A nanobody against a poxvirus IL-18 binding protein

What does the binder cover? On the IL-18 binding protein of a cervidpoxvirus, it sits over a patch of strands and neighboring loops, rich in tyrosine and aliphatic side chains and edged by polar and charged residues. Poxviruses use proteins of this family to capture the host's IL-18 and blunt inflammation.

Target sequence: MIKGILIFSIIYFTAVYGKNDCVKKRDLVIHVPTKQTEETILECRGTTYFKQYGYVYWIIGDNMLVNQADKNHYSENLQIPTKKTDCYNLPEAYLTLKNITEEMKHTKISCVLVDLKTPLKETIILQNIWDCFNTSSYSLP

The binder is a nanobody, a single antibody domain that reaches its target mainly through three loops, CDR1 to CDR3. Residues are numbered sequentially along each chain shown.

Starting binder sequence: EVQLVESGGGLVQAGESLRLSCAASGSGVILGIVGWYRQPPGKQREGVAAIFLNDRTYYAESVKGRFAISKANAKNTVYLQMNSLRPEDTAVYYCKVINHLGAYWGQGTQVTVSS

How does the starting design hold on? In the model, binder residues Ile30 and Ile33 (CDR1) and Phe52 and Leu53 (CDR2) lie against target residues Tyr53, Tyr55, Tyr57, Leu65 and Val114. In CDR3, Ile98 covers Val114, Leu116 and Pro119 of the target, while His100 hydrogen-bonds to Tyr57, Asp62 and Asn63. Nobody has measured binding here: structures and outcomes alike are computed by a structure prediction model. Each variant is compared with the running best, which at first is the starting design.

1. Ile30, in CDR1 of the binder, packs against Tyr57 and Leu65 of the target. Does I30V, which trims this side chain slightly, improve the predicted affinity of the binder for the target? No, predicted affinity drops sharply, and the running best stays as it is. The model gives no trustworthy placement for Val30, so its new contacts cannot be read. Valine is just as apolar but smaller, so lost bulk is a possible reason.

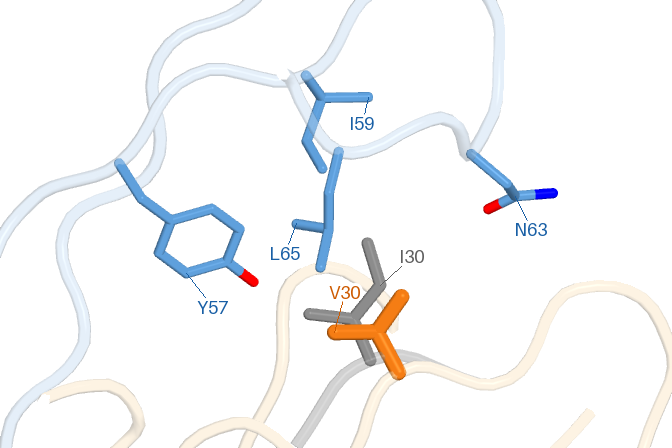
Close-up of I30V, with the old side chain gray, the new one orange and target residues Tyr57, Ile59, Asn63 and Leu65 blue. The close-ups each come from a single predicted structure, whose polar contacts are dashed; the text follows the consensus of the predictions, so the two can differ.

2. Phe52, in CDR2, lies on target residues Tyr53 and Tyr55, while Leu101, in CDR3, only grazes Asn63. Does F52N + L101T leave the predicted affinity intact? No, predicted affinity actually increases, and both mutations are carried forward. Asn52 keeps Tyr55 but loses Tyr53, and Thr101 has no lasting contact with the target. Elsewhere, the backbones of binder residues Gly32 and Leu53 gain hydrogen bonds to Tyr55, and Ile30 reaches Asn63; Asn54 lets go of Tyr55, and Tyr58 no longer packs on Gln52. The new hydrogen bonds may help, but the two mutations arrive together and neither can be given the credit.

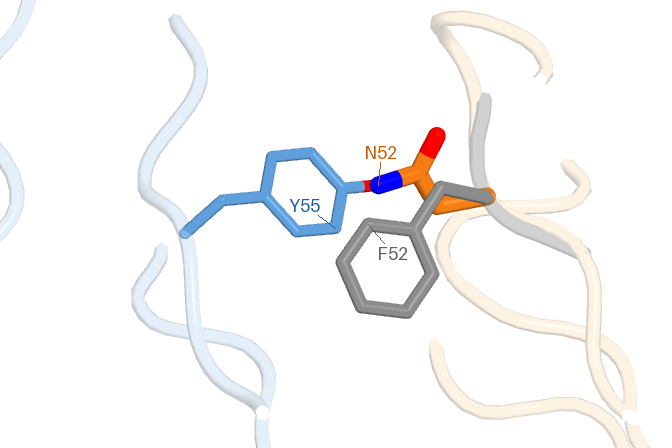
Close-up of F52N, the old binder laid onto the new pose, with target residue Tyr55.

3. Ile33, in CDR1, packs on Val114 of the target. How does I33L, a swap between two aliphatic side chains of equal size, compare with the running best? It probably outperforms it, and Leu33 is carried forward. The listed contact is the same as before, Val114, so the contacts alone do not explain the gain. Leucine branches at a different point, and that shape may simply suit the spot better.

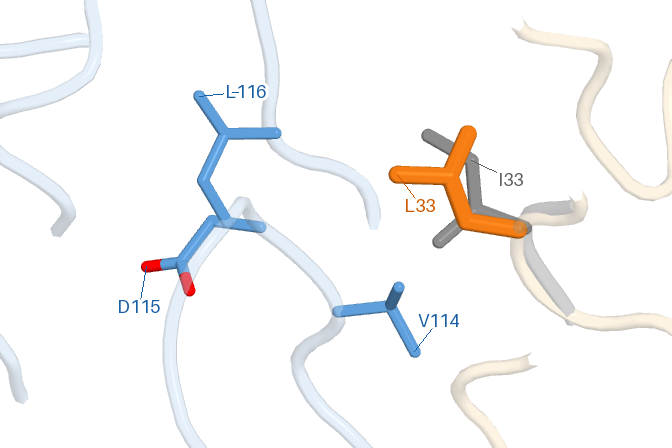
Close-up of I33L beside target residues Val114, Asp115 and Leu116.

4. In the running best, Asn52 packs on Tyr55 of the target and Tyr58, also in CDR2, packs on Tyr53. Up, down or flat: where does predicted binding go after N52F + Y58N? Up, and both mutations are carried forward, which returns position 52 to phenylalanine. Phe52 again covers both Tyr53 and Tyr55, while the side chain of Asn58 hydrogen-bonds to the backbone of Gln52 and still packs on Tyr53. Leu33 now also touches Asp115, and Asn54 regains Tyr55, though the backbone hydrogen bonds from Gly32 and Leu53 to Tyr55 are gone. Aromatic packing at 52 and a compact polar group at 58 are both plausible contributors, but this variant does not separate them.

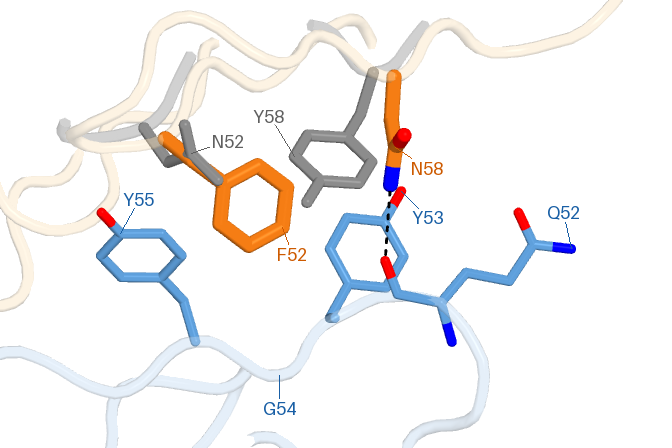
Close-up of N52F + Y58N, with target residues Gln52, Tyr53, Gly54 and Tyr55.

5. Gly32, in CDR1, just brushes Tyr57 and Val114 of the target, and Asn54, in CDR2, packs on Tyr55. Does G32R + N54R improve the predicted affinity of the binder? No, predicted affinity falls a long way, and the running best is kept. Neither arginine is placed with confidence, so no new contacts can be described. Each mutation adds a long, positively charged side chain to a close-packed area, a likely burden, but the pair does not show which one costs more.

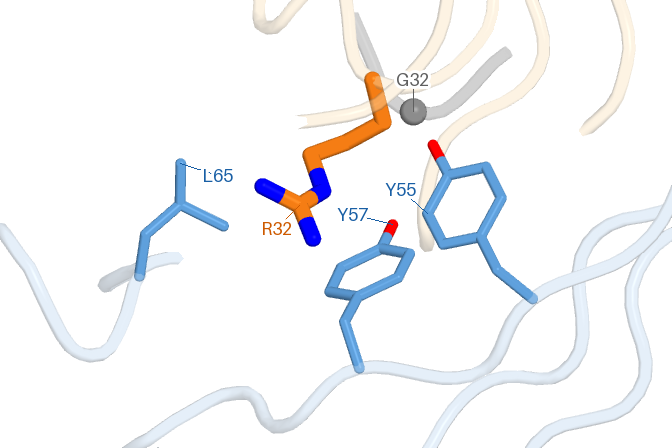
Close-up of G32R, with target residues Tyr55, Tyr57 and Leu65.

6. Gly102, in CDR3, makes only slight contact with Pro119 of the target. Does G102P leave the predicted affinity intact? No, it drops sharply, and glycine stays. The model offers no reliable position for Pro102. Glycine is the most flexible residue and proline the most rigid, so the loop may be unable to keep its shape.

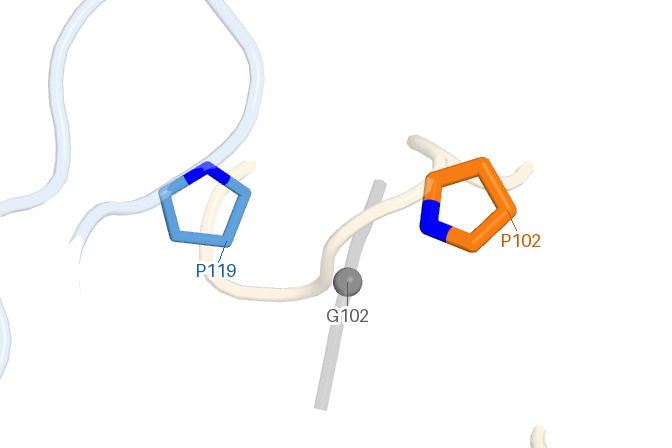
Close-up of G102P, the variant laid onto the earlier design's pose, with target residue Pro119.

7. Phe52 packs on Tyr53 and Tyr55 of the target, and Ile98, in CDR3, on Val114, Leu116 and Pro119. How does F52P + I98E, which replaces both of these apolar side chains, compare with the running best? It probably underperforms it by a wide margin, and neither mutation is kept. Neither new residue has a confident placement. The variant gives up an aromatic ring over two tyrosines and sets a negative charge against a largely apolar patch; either could be harmful, and the result does not divide the blame.

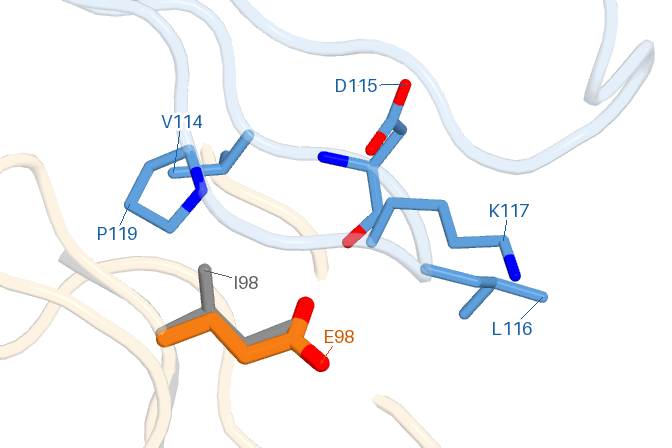
Close-up of I98E, the variant laid onto the earlier design's pose, with target residues Val114, Asp115, Leu116, Lys117 and Pro119.

8. Gly102 returns, still only skimming Pro119 of the target. Up, down or flat: what happens to predicted binding after G102V? Down, and steeply, so glycine remains in the running best. Val102 cannot be placed with confidence either. Valine is less rigid than proline, but it too adds a side chain and reduces flexibility, so the loop probably needs the freedom or the small size of glycine here.

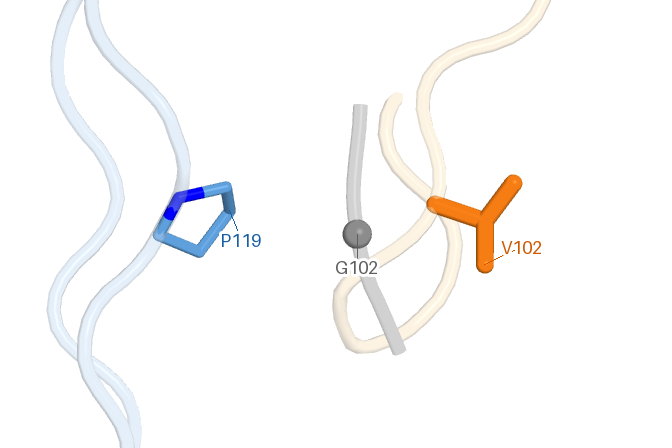
Close-up of G102V, with target residue Pro119.

9. Ile30 packs on Tyr57 and Leu65 of the target. His100, in CDR3, has more to do: its backbone hydrogen-bonds to Tyr57, its side chain hydrogen-bonds to Asn63 and to the backbone of Asp62, and it packs on Ile59 and Val112. Does I30E + H100F improve the predicted affinity? No, it drops sharply, and the running best is unchanged. Neither replacement is confidently positioned. Glutamate brings charge to an apolar contact, and phenylalanine cannot make the side-chain hydrogen bonds of histidine. Both are plausible costs, though not separable here.

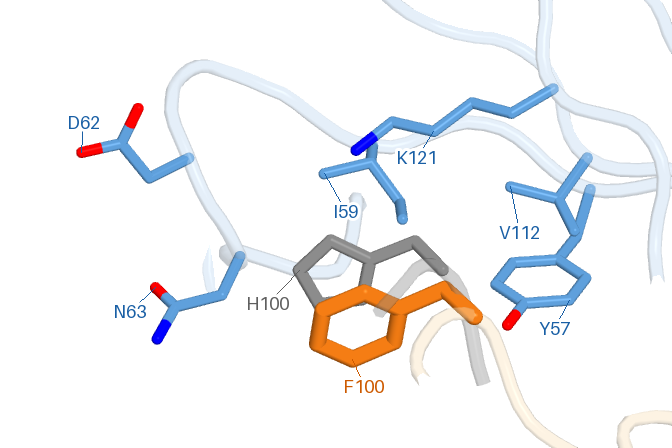
Close-up of H100F, with target residues Tyr57, Ile59, Asp62, Asn63, Val112 and Lys121.

10. Leu53, in CDR2, packs on Tyr55, Tyr57 and Leu65 of the target. Does L53G, which removes the side chain altogether, leave the predicted affinity intact? No, there is a large predicted drop, and leucine stays. Gly53 does no more than graze Tyr55, and the contacts with Tyr57 and Leu65 disappear. With a single mutation in play, the likely reason is the loss of apolar packing.

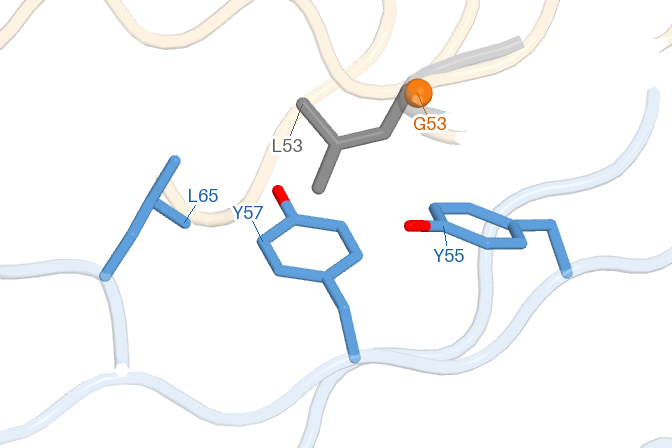
Close-up of L53G, with target residues Tyr55, Tyr57 and Leu65.

11. Asn99, in CDR3, lightly touches Tyr57, Val112, Val114 and Pro119 of the target. How does N99Y, which puts a large aromatic ring in its place, compare with the running best? It probably falls far short, and asparagine is retained. No dependable placement emerges for Tyr99. Asn99 is close to four target residues at once, so there may be little room for a bulkier side chain.

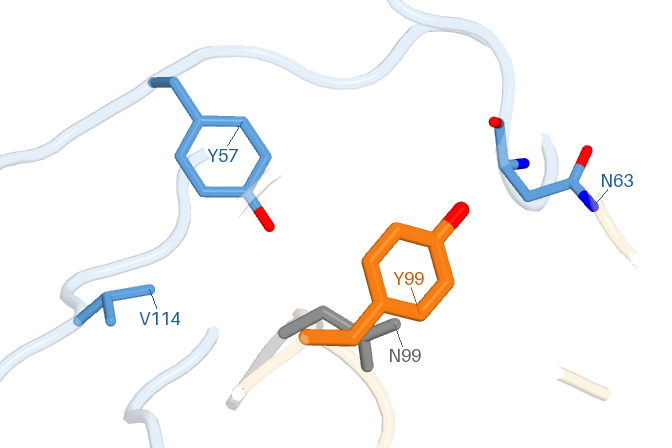
Close-up of N99Y, with target residues Tyr57, Asn63 and Val114.

12. Gly28, in CDR1, has only a faint contact with Asn63 of the target. Up, down or flat: how does predicted binding respond to G28R? Down, though less severely than a collapse, and the running best stands. Arg28 actually gains contacts: it packs on Asn63 and its backbone hydrogen-bonds to the same residue, while Ile30 reaches Asn63 too. The contacts therefore do not explain the loss. One possibility is that holding a long, flexible side chain in place costs more than these contacts return.

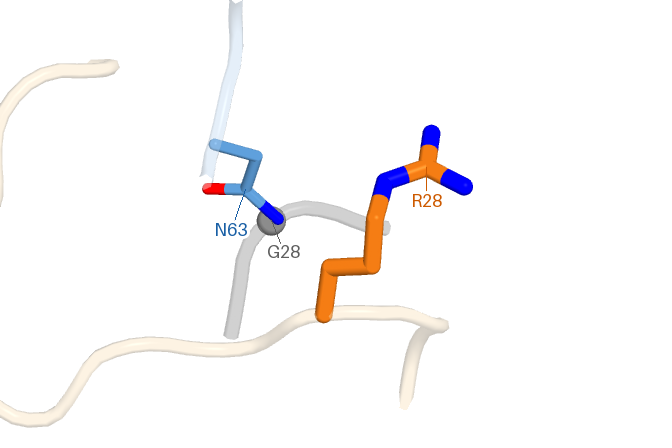
Close-up of G28R, the old binder laid onto the new pose, with target residue Asn63.

13. Ile98 covers Val114, Leu116 and Pro119 of the target, and His100 holds Tyr57, Asp62 and Asn63 through hydrogen bonds while packing on Ile59 and Val112. Does I98E + H100F improve the predicted affinity? No, it falls heavily, and both original residues stay. Once more, neither new side chain has a confident placement. The negative charge at 98 and the lost hydrogen-bonding ability at 100 are again reasonable suspects, but each has been tried only alongside another mutation.

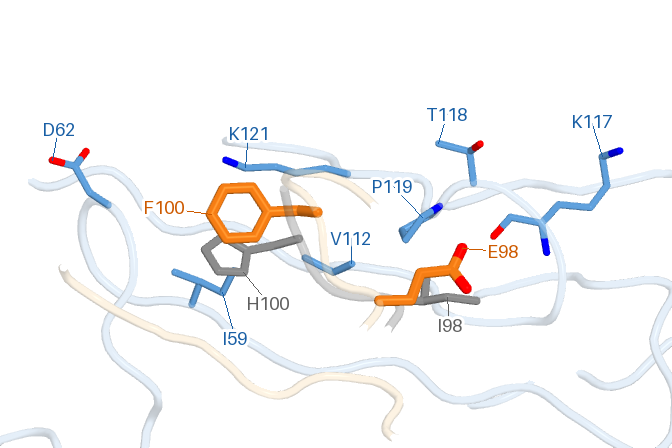
Close-up of I98E + H100F, with target residues Ile59, Asp62, Val112, Lys117, Thr118, Pro119 and Lys121.

14. Ile30 still packs on Tyr57 and Leu65 of the target, but its surroundings now include Leu33, Asn58 and Thr101. Does I30V leave the predicted affinity intact in this setting? No, it drops sharply, as it does from the starting design, and isoleucine is kept. This time Val30 is placed, and it packs on the same two residues, Tyr57 and Leu65. The list of contacts does not account for the loss; a smaller side chain may fill the space less completely.

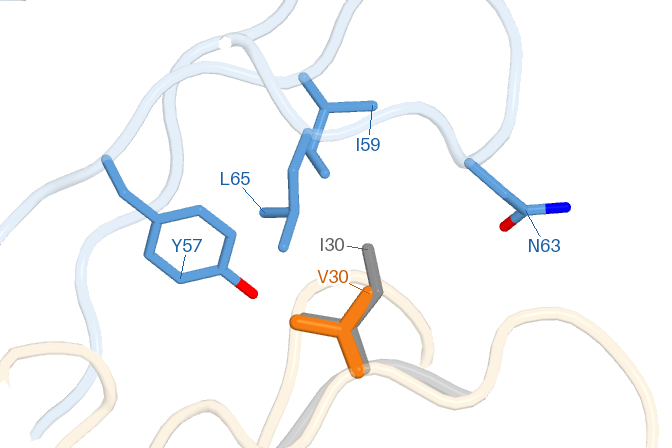
Close-up of I30V, with target residues Tyr57, Ile59, Asn63 and Leu65.

15. Ile98 packs on Val114, Leu116 and Pro119 of the target. How does I98N, a polar but uncharged replacement, compare with the running best? It probably outperforms it, and Asn98 is carried forward. Its side chain hydrogen-bonds to the backbone of Asp115 and Lys117 while still packing on Val114 and Pro119. Nearby, the side chain of binder residue Lys96 gains a hydrogen bond to the backbone of Leu116. These polar contacts probably outweigh the apolar packing given up on Leu116.

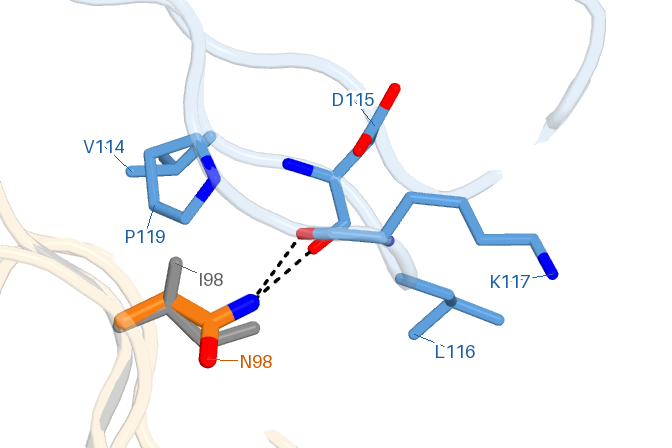
Close-up of I98N, with target residues Val114, Asp115, Leu116, Lys117 and Pro119.

16. In the running best, Phe52 packs on Tyr53, Tyr55 and Val114 of the target. Up, down or flat: where does predicted binding go after F52I? Down, by a large margin, and phenylalanine stays. Ile52 touches only Tyr55; Ile30 loses Tyr57 and Asn54 loses Tyr55. The backbones of Gly32 and Leu53 do gain hydrogen bonds to Tyr55, but these evidently do not make up the difference. Isoleucine is apolar too, so what seems to be missing is the breadth of the aromatic ring.

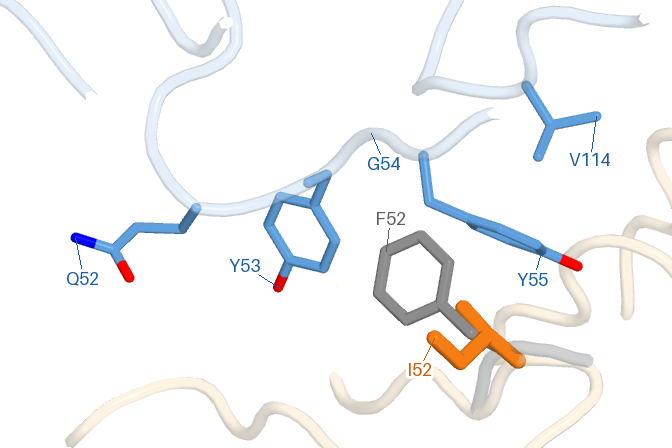
Close-up of F52I, with target residues Gln52, Tyr53, Gly54, Tyr55 and Val114.

17. Leu33 packs on Val114 and Asp115 of the target. Does L33V improve the predicted affinity? No, it drops sharply, and leucine is kept. Val33 holds on to Val114 but loses Asp115, and binder residue Arg56 now lies near Lys84 of the target, which carries the same positive charge. The shorter side chain probably reaches less of the surface, and the repulsion between like charges may add to the cost.

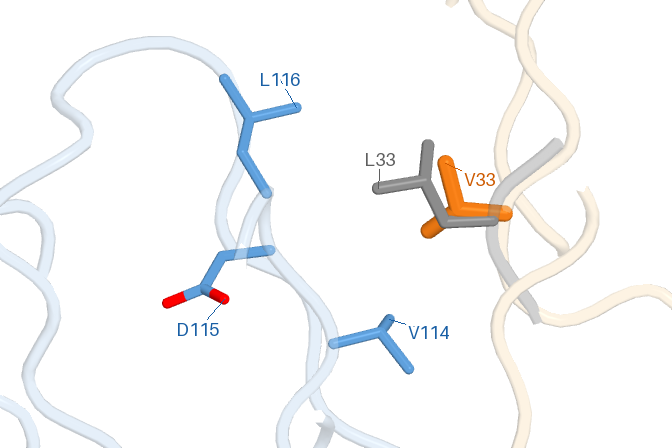
Close-up of L33V, with target residues Val114, Asp115 and Leu116.

18. Leu53 packs on Tyr55, Tyr57 and Leu65 of the target. Does L53F, a larger and aromatic replacement, leave the predicted affinity intact? No, it drops sharply, and the running best keeps leucine. Phe53 packs on Tyr55 and Leu65 but no longer on Tyr57. The ring probably fits this spot less well than the more compact leucine.

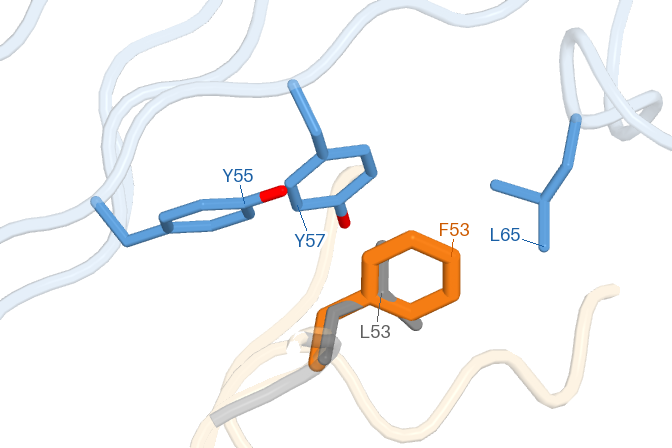
Close-up of L53F, with target residues Tyr55, Tyr57 and Leu65.

Which design comes out best overall? It is the running best as it stands after I98N, and it is predicted to be far better than the starting design. It differs from the start by I33L, Y58N, I98N and L101T; position 52 has gone to asparagine and back to phenylalanine.

Final binder sequence: EVQLVESGGGLVQAGESLRLSCAASGSGVILGLVGWYRQPPGKQREGVAAIFLNDRTNYAESVKGRFAISKANAKNTVYLQMNSLRPEDTAVYYCKVNNHTGAYWGQGTQVTVSS

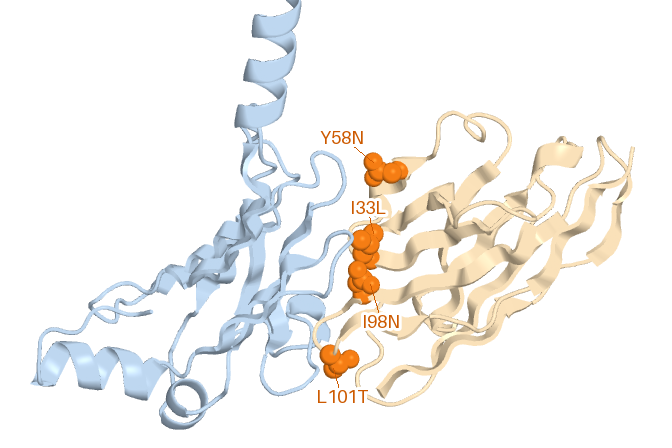
The whole final complex, with the target pale blue, the binder pale orange and the side chains that differ from the start shown as orange spheres.

What, then, does this target want from a binder? The predictions favor well-fitted apolar side chains over its tyrosine-rich strands. At 52 they favor phenylalanine over isoleucine, covering Tyr53 and Tyr55; asparagine was part of one improved pair, but so was the return to phenylalanine. At 53 leucine does better than either glycine or phenylalanine, at 30 isoleucine better than valine, and at 33 leucine better than isoleucine or valine. Small changes of size or shape can matter greatly here, even when the listed contacts barely move.

At the edges, the predictions favor compact polar groups that can reach the target's backbone. Asn98 is the clearest case, since it was tested alone. Asn58 makes a similar bond to Gln52, but it arrived with Phe52, so its own share is unknown, as is that of Thr101, which arrived with Asn52. His100 appears valuable for its many contacts, although phenylalanine was tried there only in combination.

What is best avoided? Bulk or stiffness at Gly102, a large ring at Asn99 and arginine at Gly28 all look unfavorable. Charge on the apolar patches, such as glutamate at 30 or 98, and arginine at 32 or 54 look risky too, though these were tested only in pairs.